# Side-chain swaps in a nanobody against a HEAT repeat protein

The target was a HEAT repeat domain-containing protein from Halobacteria.

Target sequence: MSSPRSLFRTVVNKNAPHETRKAAIGELAEIDATTQLRVIVVADGLTGSVRRNALNALGRCRATRELGALVDDASLPTALRERADQLR

Starting nanobody, numbered sequentially along the chain: QVQLVESGGGMVQPGGSLRLSCAASGFTISKAFMSWVRRAPGKGPEWVSDIYGAGGLTYYADSVKGRFTISRDNAKNTLYLQMNSLKPEDTALYYCVKINIDDFGGLDSWGQGTQVTVSS

Folding the sequences together gives this model.
Amino acid sequence: MSSPRSLFRTVVNKNAPHETRKAAIGELAEIDATTQLRVIVVADGLTGSVRRNALNALGRCRATRELGALVDDASLPTALRERADQLR
Amino acid sequence: QVQLVESGGGMVQPGGSLRLSCAASGFTISKAFMSWVRRAPGKGPEWVSDIYGAGGLTYYADSVKGRFTISRDNAKNTLYLQMNSLKPEDTALYYCVKINIDDFGGLDSWGQGTQVTVSS
Repeated sequence: MSSPRSLFRTVVNKNAPHETRKAAIGELAEIDATTQLRVIVVADGLTGSVRRNALNALGRCRATRELGALVDDASLPTALRERADQLR
Repeated sequence: QVQLVESGGGMVQPGGSLRLSCAASGFTISKAFMSWVRRAPGKGPEWVSDIYGAGGLTYYADSVKGRFTISRDNAKNTLYLQMNSLKPEDTALYYCVKINIDDFGGLDSWGQGTQVTVSS
């Protein structure tokens, strides 16, 4: 069974296949790892698709507190803040 | 240019404590993905602890959980590893590592290491 750290490391591993990174985001959502998902959303070195996938996963977790914090995060691109607002 | 300089290693008896420091330059440590990795004699590198991103998400290897604490001082741009209840098996060269998460470039950055020796 993959640990939250192992899943998180997979998501941020630029050398892992995209579908593997996406699947790890899904597994993080299934275990309600909302703190890890938020860290991925705010990591501006990651590709937009990975960040958006993590944001959508927060919505599936119904992570209202984390999504609210993202809406208020002035360092986030407008598109991600608007998406966070839609998902909460 | 990223630089990582470790310090605070030394010799200590079992049960003792040390605090390792890693002075960072060329990037802002408060948002970085940072790790401590150690290399014991005759062994490959072993992950010890992480601290990730602005929220400070932390992880610890099972072998150090409850004894070691990773932290940082953002004003000093410095990473720390507080090591308590040290055991002989903690003897190793300890490295500060900046994990490169940039999808389009770069390698992880490693310091030179600082030696920790635990013996009676």

All structures and effects on binding described here were predicted by computation, not measured.

## 1. Phe33Glu

Swapping Phe33 for glutamate in the binder's CDR1 produced a large predicted loss. The ring had rested against target residues Phe8, Val12, Val39 and Ala43, whereas the variant could not be placed reliably on the target. Burying a carboxylate in this nonpolar patch was probably costly.

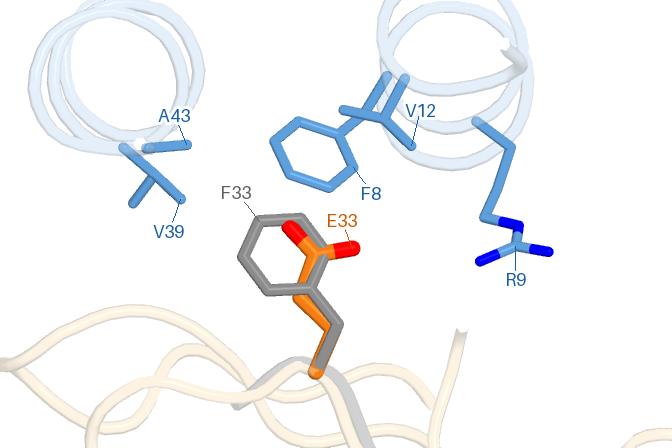
Phe33Glu, overlaid on the earlier pose near target Phe8, Val12, Val39 and Ala43, with the old side chain gray, the new one orange and target residues blue. Here and below, any dashes link polar atoms that lie close in one sampled model; the text goes by what most predictions agree on, which may be fewer bonds.

## 2. Leu57Gln and Asp103Ser

The variant combining Leu57Gln in CDR2 with Asp103Ser in CDR3 ranked far lower than the baseline, still the starting design. Leu57 had packed against target Phe8, Gln36 and Val39, while Asp103 had formed a salt bridge with target Arg21 and hydrogen bonds to the backbone of Gly45 and Thr47. No dependable complex emerged. Lost hydrophobic packing, lost charge or both could have been responsible.

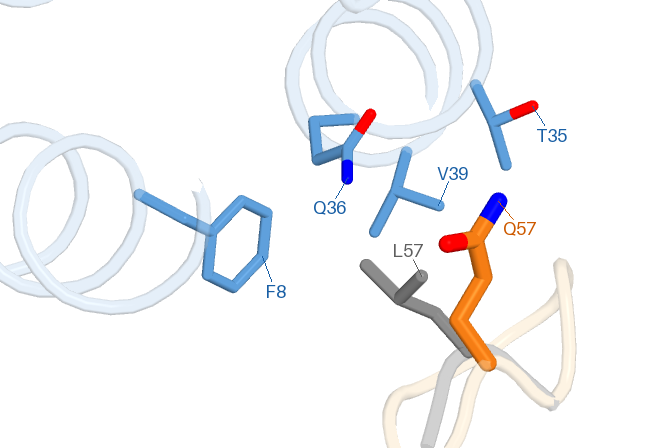
Leu57Gln, overlaid on the earlier pose beside target Phe8, Thr35, Gln36 and Val39.

## 3. Ile101Phe

With Ile101Phe in CDR3, the nanobody was predicted to bind worse. The ring kept isoleucine's contacts with target Val12 and Leu46 and added Ala43 and Gly45. However, binder Phe33 lost touch with Val12, and binder Asp102 replaced Asp103 in bonding to target Arg21 and Thr47. The extra bulk may have disturbed its neighbors more than the new packing repaid.

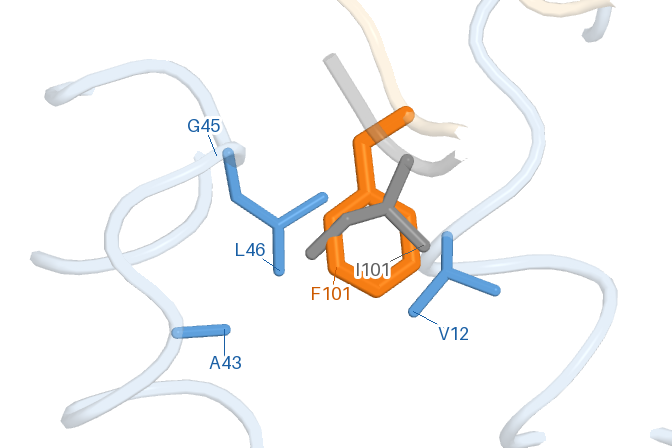
Ile101Phe among target Val12, Ala43, Gly45 and Leu46.

## 4. Leu57Gly

The CDR2 swap Leu57Gly was computed to be strongly unfavorable. It removed the side chain that had covered target Phe8, Gln36 and Val39, and the binding mode became uncertain. Made alone, this swap suggested that leucine's packing mattered, although glycine's flexibility could also have contributed.

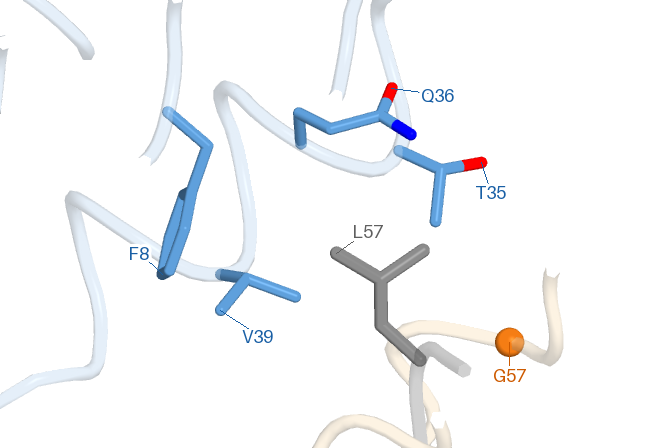
Leu57Gly beside target Phe8, Thr35, Gln36 and Val39.

## 5. Asn100Tyr and Ile101His

Together, the CDR3 swaps Asn100Tyr and Ile101His greatly underperformed the baseline in silico. Asn100 had only grazed target Lys14, while Ile101 had lain against target Val12 and Leu46. The variant had no trustworthy pose. Tyrosine may have crowded the loop, or the more polar histidine may have suited the nonpolar patch poorly.

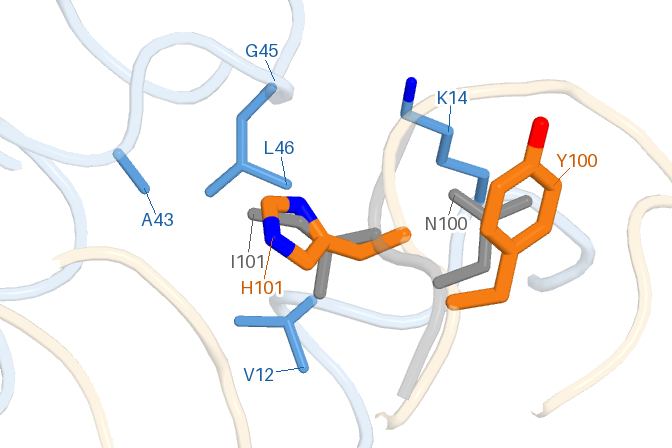
Asn100Tyr and Ile101His near target Val12, Lys14 and Leu46.

## 6. Ile101Asp and Asp102Phe

A large predicted loss followed Ile101Asp and Asp102Phe in CDR3. The pair put a charge where isoleucine had met target Val12 and Leu46, and a bulky ring where aspartate had lightly touched target Lys14 and Gly45. No reliable arrangement was found, perhaps because the order of nonpolar and acidic side chains had been reversed.

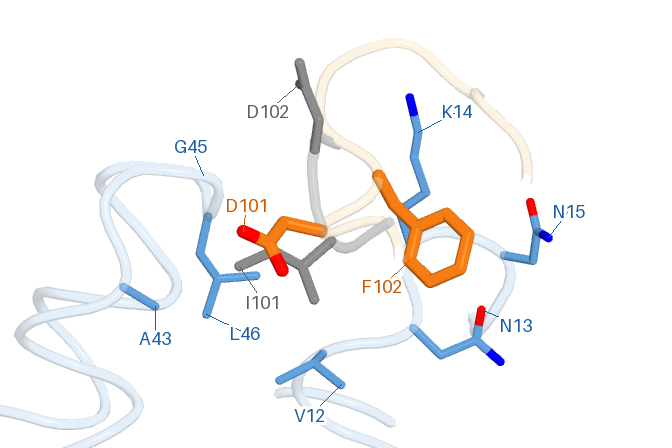
Ile101Asp and Asp102Phe near target Val12, Lys14, Gly45 and Leu46.

## 7. Asp102Pro

Asp102Pro, alone in CDR3, ranked far below the baseline. The aspartate had merely brushed target Lys14 and Gly45, so its contacts did not explain why the variant lacked a credible pose. Proline may have restricted the loop's backbone, or the acidic group may have mattered more than those contacts implied.

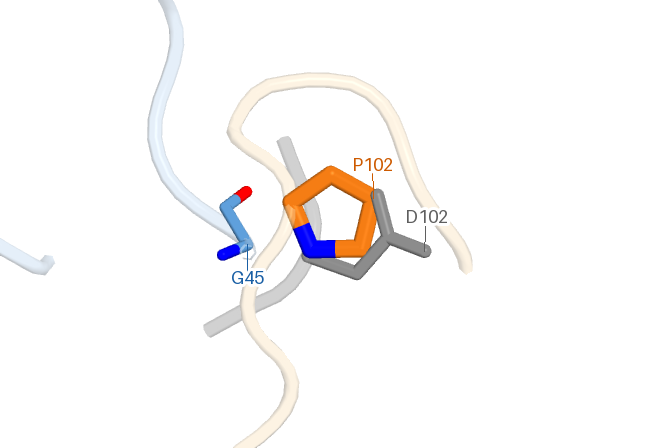
Asp102Pro beside target Gly45.

## 8. Gly106Lys

The CDR3 variant Gly106Lys was predicted to bind much worse. The backbone of Gly106 had hydrogen-bonded to target Lys14, and after the swap the complex could not be modelled with confidence. A new positive charge may have repelled Lys14, or the loop may have needed glycine's conformational freedom.

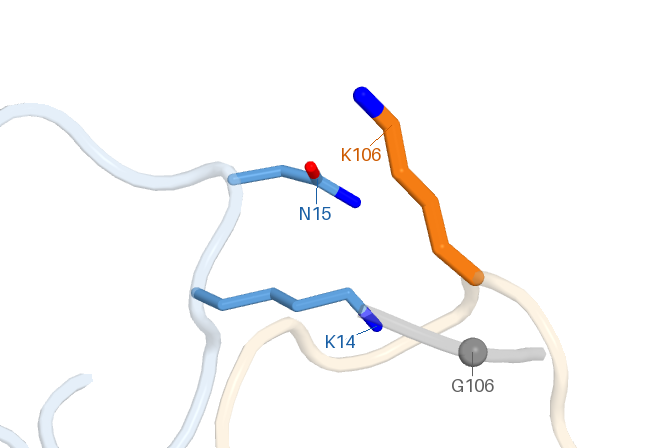
Gly106Lys, overlaid on the earlier pose near target Lys14 and Asn15.

## 9. Asp50Trp

Asp50Trp in CDR2 was computed to be highly unfavorable. Asp50 had made a salt bridge with target Arg5, which a large neutral indole could not reproduce. Loss of that pairing, possibly with crowding, likely explained why no convincing complex formed.

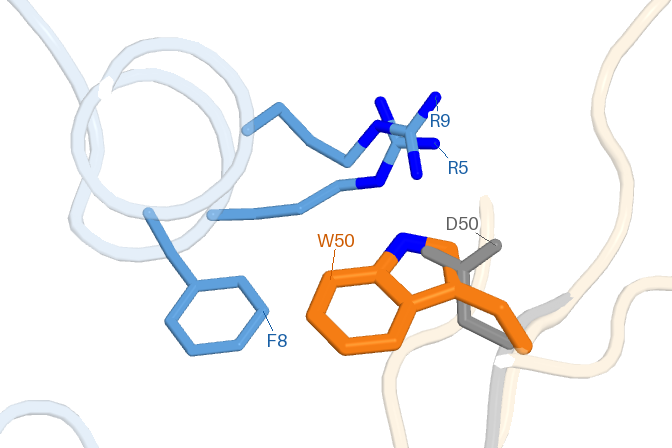
Asp50Trp, overlaid on the earlier pose near target Arg5, Phe8 and Arg9.

## 10. Tyr52Gln and Gly105Glu

Pairing Tyr52Gln in CDR2 with Gly105Glu in CDR3 gave a large predicted loss, leaving the starting design as the baseline. Tyr52 had packed against target Phe8 and Arg9 and hydrogen-bonded to the latter, while Gly105 had scarcely reached target Lys14. The variant's placement was unresolved. Losing the aromatic ring was a plausible cause, but the effect of either swap was not isolated.

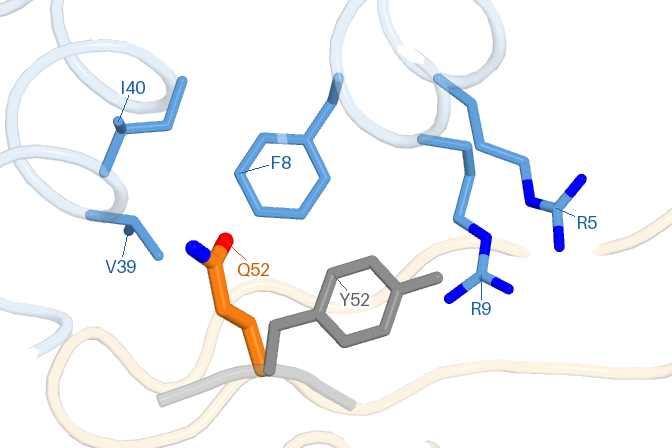
Tyr52Gln, overlaid on the earlier pose near target Arg5, Phe8 and Arg9.

## 11. Gly55Asp and Phe104Ser

The variant carrying Gly55Asp in CDR2 and Phe104Ser in CDR3 ranked higher and became the baseline. Where glycine had made no lasting contact, Asp55 formed a salt bridge with target Arg38 and leaned on Val39. Position 104 had no steady partner on the target before or after. The contacts pointed toward position 55, though the swaps were not tested separately.

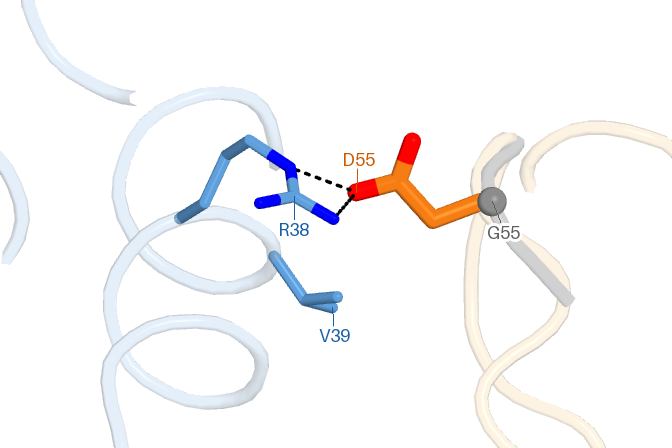
Gly55Asp beside target Arg38 and Val39.

## 12. Tyr52Phe

Against the new baseline, Tyr52Phe in CDR2 underperformed in silico. Both rings lay against target Phe8 and Arg9, and binder Asp103 gained a contact with target Leu46, so the contacts offered no clear explanation. The hydroxyl may have had a polar role, but the hydrogen bond to Arg9 seen at the start was not evident in this baseline.

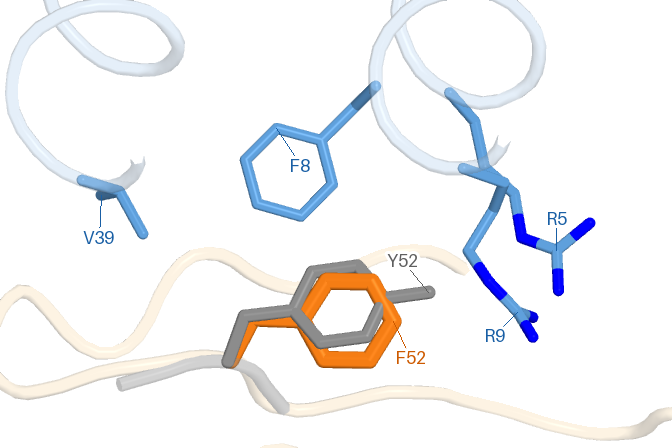
Tyr52Phe among target Arg5, Phe8, Arg9 and Val39.

## 13. Tyr52Arg

At the same position, Tyr52Arg ranked far lower than the baseline. A flexible cation replaced the ring that had met target Phe8 and Arg9, and no pose could be assigned with confidence. Repulsion from target Arg5 and Arg9 may have compounded the loss of aromatic packing.

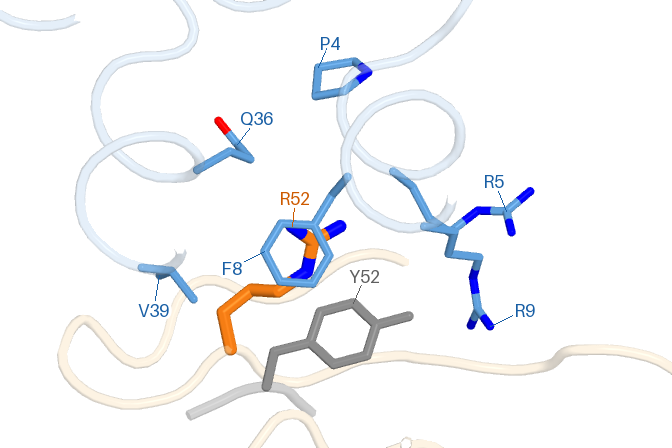
Tyr52Arg near target Arg5, Phe8, Arg9 and Gln36.

## 14. Asp55Leu

Asp55Leu in CDR2 brought a predicted gain and was carried forward. Leucine gave up the salt bridge with target Arg38 but packed against both that residue and Val39, while binder Asn100 settled against target Lys14. Arginine has a hydrocarbon stem beneath its charged tip, and covering this surface may have been worth more than an ion pair competing with water.

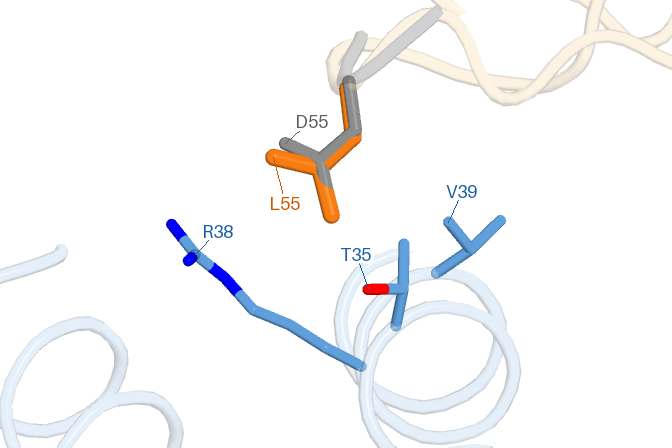
Asp55Leu beside target Thr35, Arg38 and Val39.

## 15. Asn100Ala

The CDR3 variant Asn100Ala was predicted to bind better and became the baseline. Alanine kept the contact with target Lys14, but its neighbors changed partners. Binder Asp102 took over the salt bridge to target Arg21 from Asp103, packed against target Leu46 and hydrogen-bonded to the Thr47 backbone. Binder Ile101 and Asp103 lost their packing with target Val12 and Thr47, respectively. The smaller side chain may have let the loop seat more comfortably.

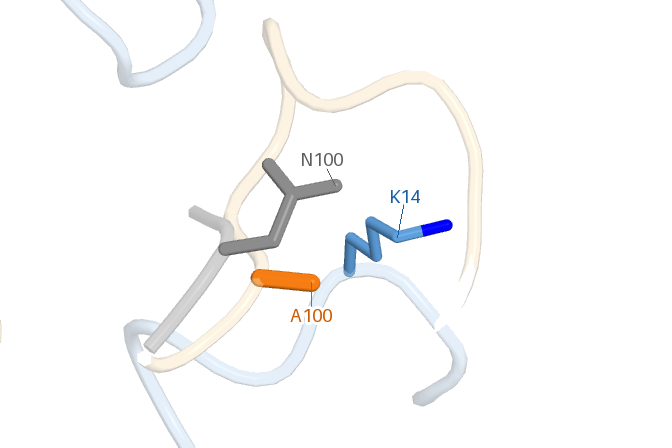
Asn100Ala beside target Lys14.

## 16. Tyr59Leu

Tyr59Leu in CDR2 was computed to be unfavorable. Leucine still touched target Arg5 but could not make tyrosine's hydrogen bond to Gln36. Binder Leu57 traded target Phe8 for Thr35, and binder Ala100 left target Lys14. New contacts from binder Ile101 to Val12 and from the binder's Ser104 backbone to Lys14 apparently did not compensate.

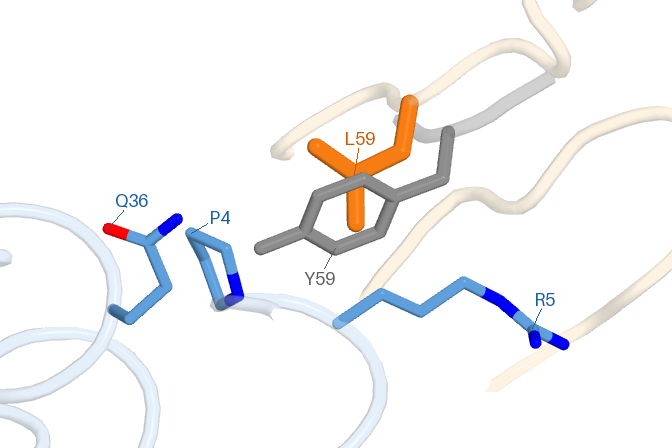
Tyr59Leu near target Pro4, Arg5 and Gln36.

## 17. Leu55Phe and Asp102Ile

Leu55Phe in CDR2 with Asp102Ile in CDR3 underperformed by a wide margin in silico. Phe55 met the same target residues as leucine: Arg38, Val39 and Val42. Ile102 only skimmed target Lys14 and Gly45, losing aspartate's salt bridge to Arg21 and its hold on Gly45 through Thr47. Binder Asp103 reclaimed Arg21 but let go of Gly45, and binder Ala100 lost Lys14. Disruption of CDR3 seemed the likelier cause, although a cost from Phe55 could not be excluded.

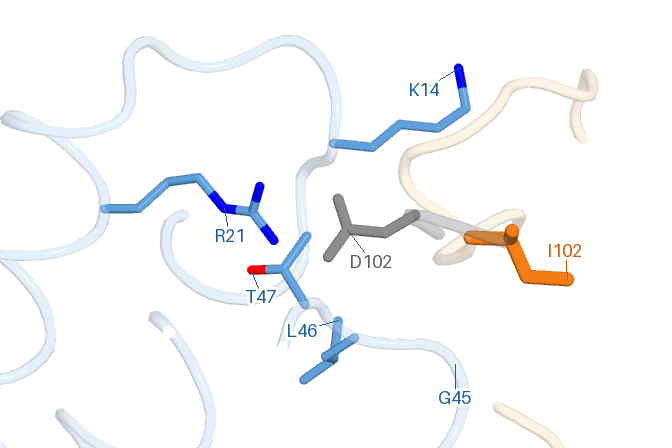
Asp102Ile near target Lys14, Arg21, Gly45, Leu46 and Thr47.

## 18. Leu57Ile and Ser104Phe

Combining Leu57Ile in CDR2 with Ser104Phe in CDR3 led to a large predicted loss. Ile57 retained target Gln36 and Val39 but touched Thr35 instead of Phe8, and binder Ile101 regained target Val12. Ser104 had grazed target Lys14, whereas Phe104 made no persistent contact. Isoleucine's branching may have cost the reach to Phe8, or the restored ring may have affected the loop.

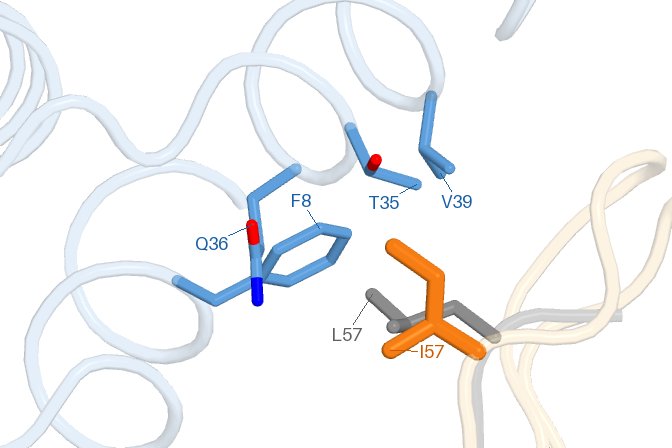
Leu57Ile beside target Phe8, Thr35, Gln36 and Val39.

## The resulting design and the target's preferences

Variant 15 was the best overall and ranked far higher than the start, from which it differed by Gly55Leu, Asn100Ala and Phe104Ser.

Final sequence: QVQLVESGGGMVQPGGSLRLSCAASGFTISKAFMSWVRRAPGKGPEWVSDIYGALGLTYYADSVKGRFTISRDNAKNTLYLQMNSLKPEDTALYYCVKIAIDDSGGLDSWGQGTQVTVSS

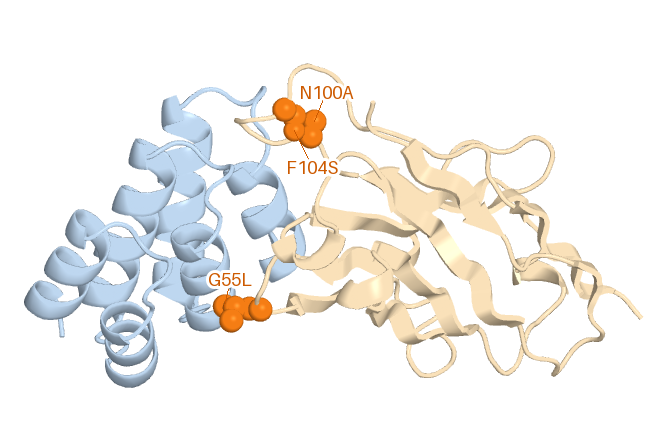
The whole final complex, with the target pale blue, the binder pale orange and the side chains that differ from the start as orange spheres.

The predictions favored hydrophobic cover for the target's helices. Binder Phe33 lay over target Phe8, Val12 and Ala43, binder Leu57 over Phe8, Gln36 and Val39, and binder Leu55 over Arg38, Val39 and Val42. Around target Arg5 and Arg9, they favored an acid at binder position 50 and tyrosines at 52 and 59, which offered both a ring and a hydrogen-bonding group. Binder Trp47 and Ile99 also packed there but were never varied.

In CDR3, the preferred pattern was a small residue at 100, isoleucine at 101, aspartates at 102 and 103 facing target Arg21 and the Gly45 to Thr47 loop, and glycine at 106 beside target Lys14. Ser104 was retained, though its own contribution remained unknown. The predictions argued against charge on the nonpolar patch under Phe33, positive side chains beside the target's basic residues, bulky rings at 50 or 101, proline at 102 and loss of leucine at 57.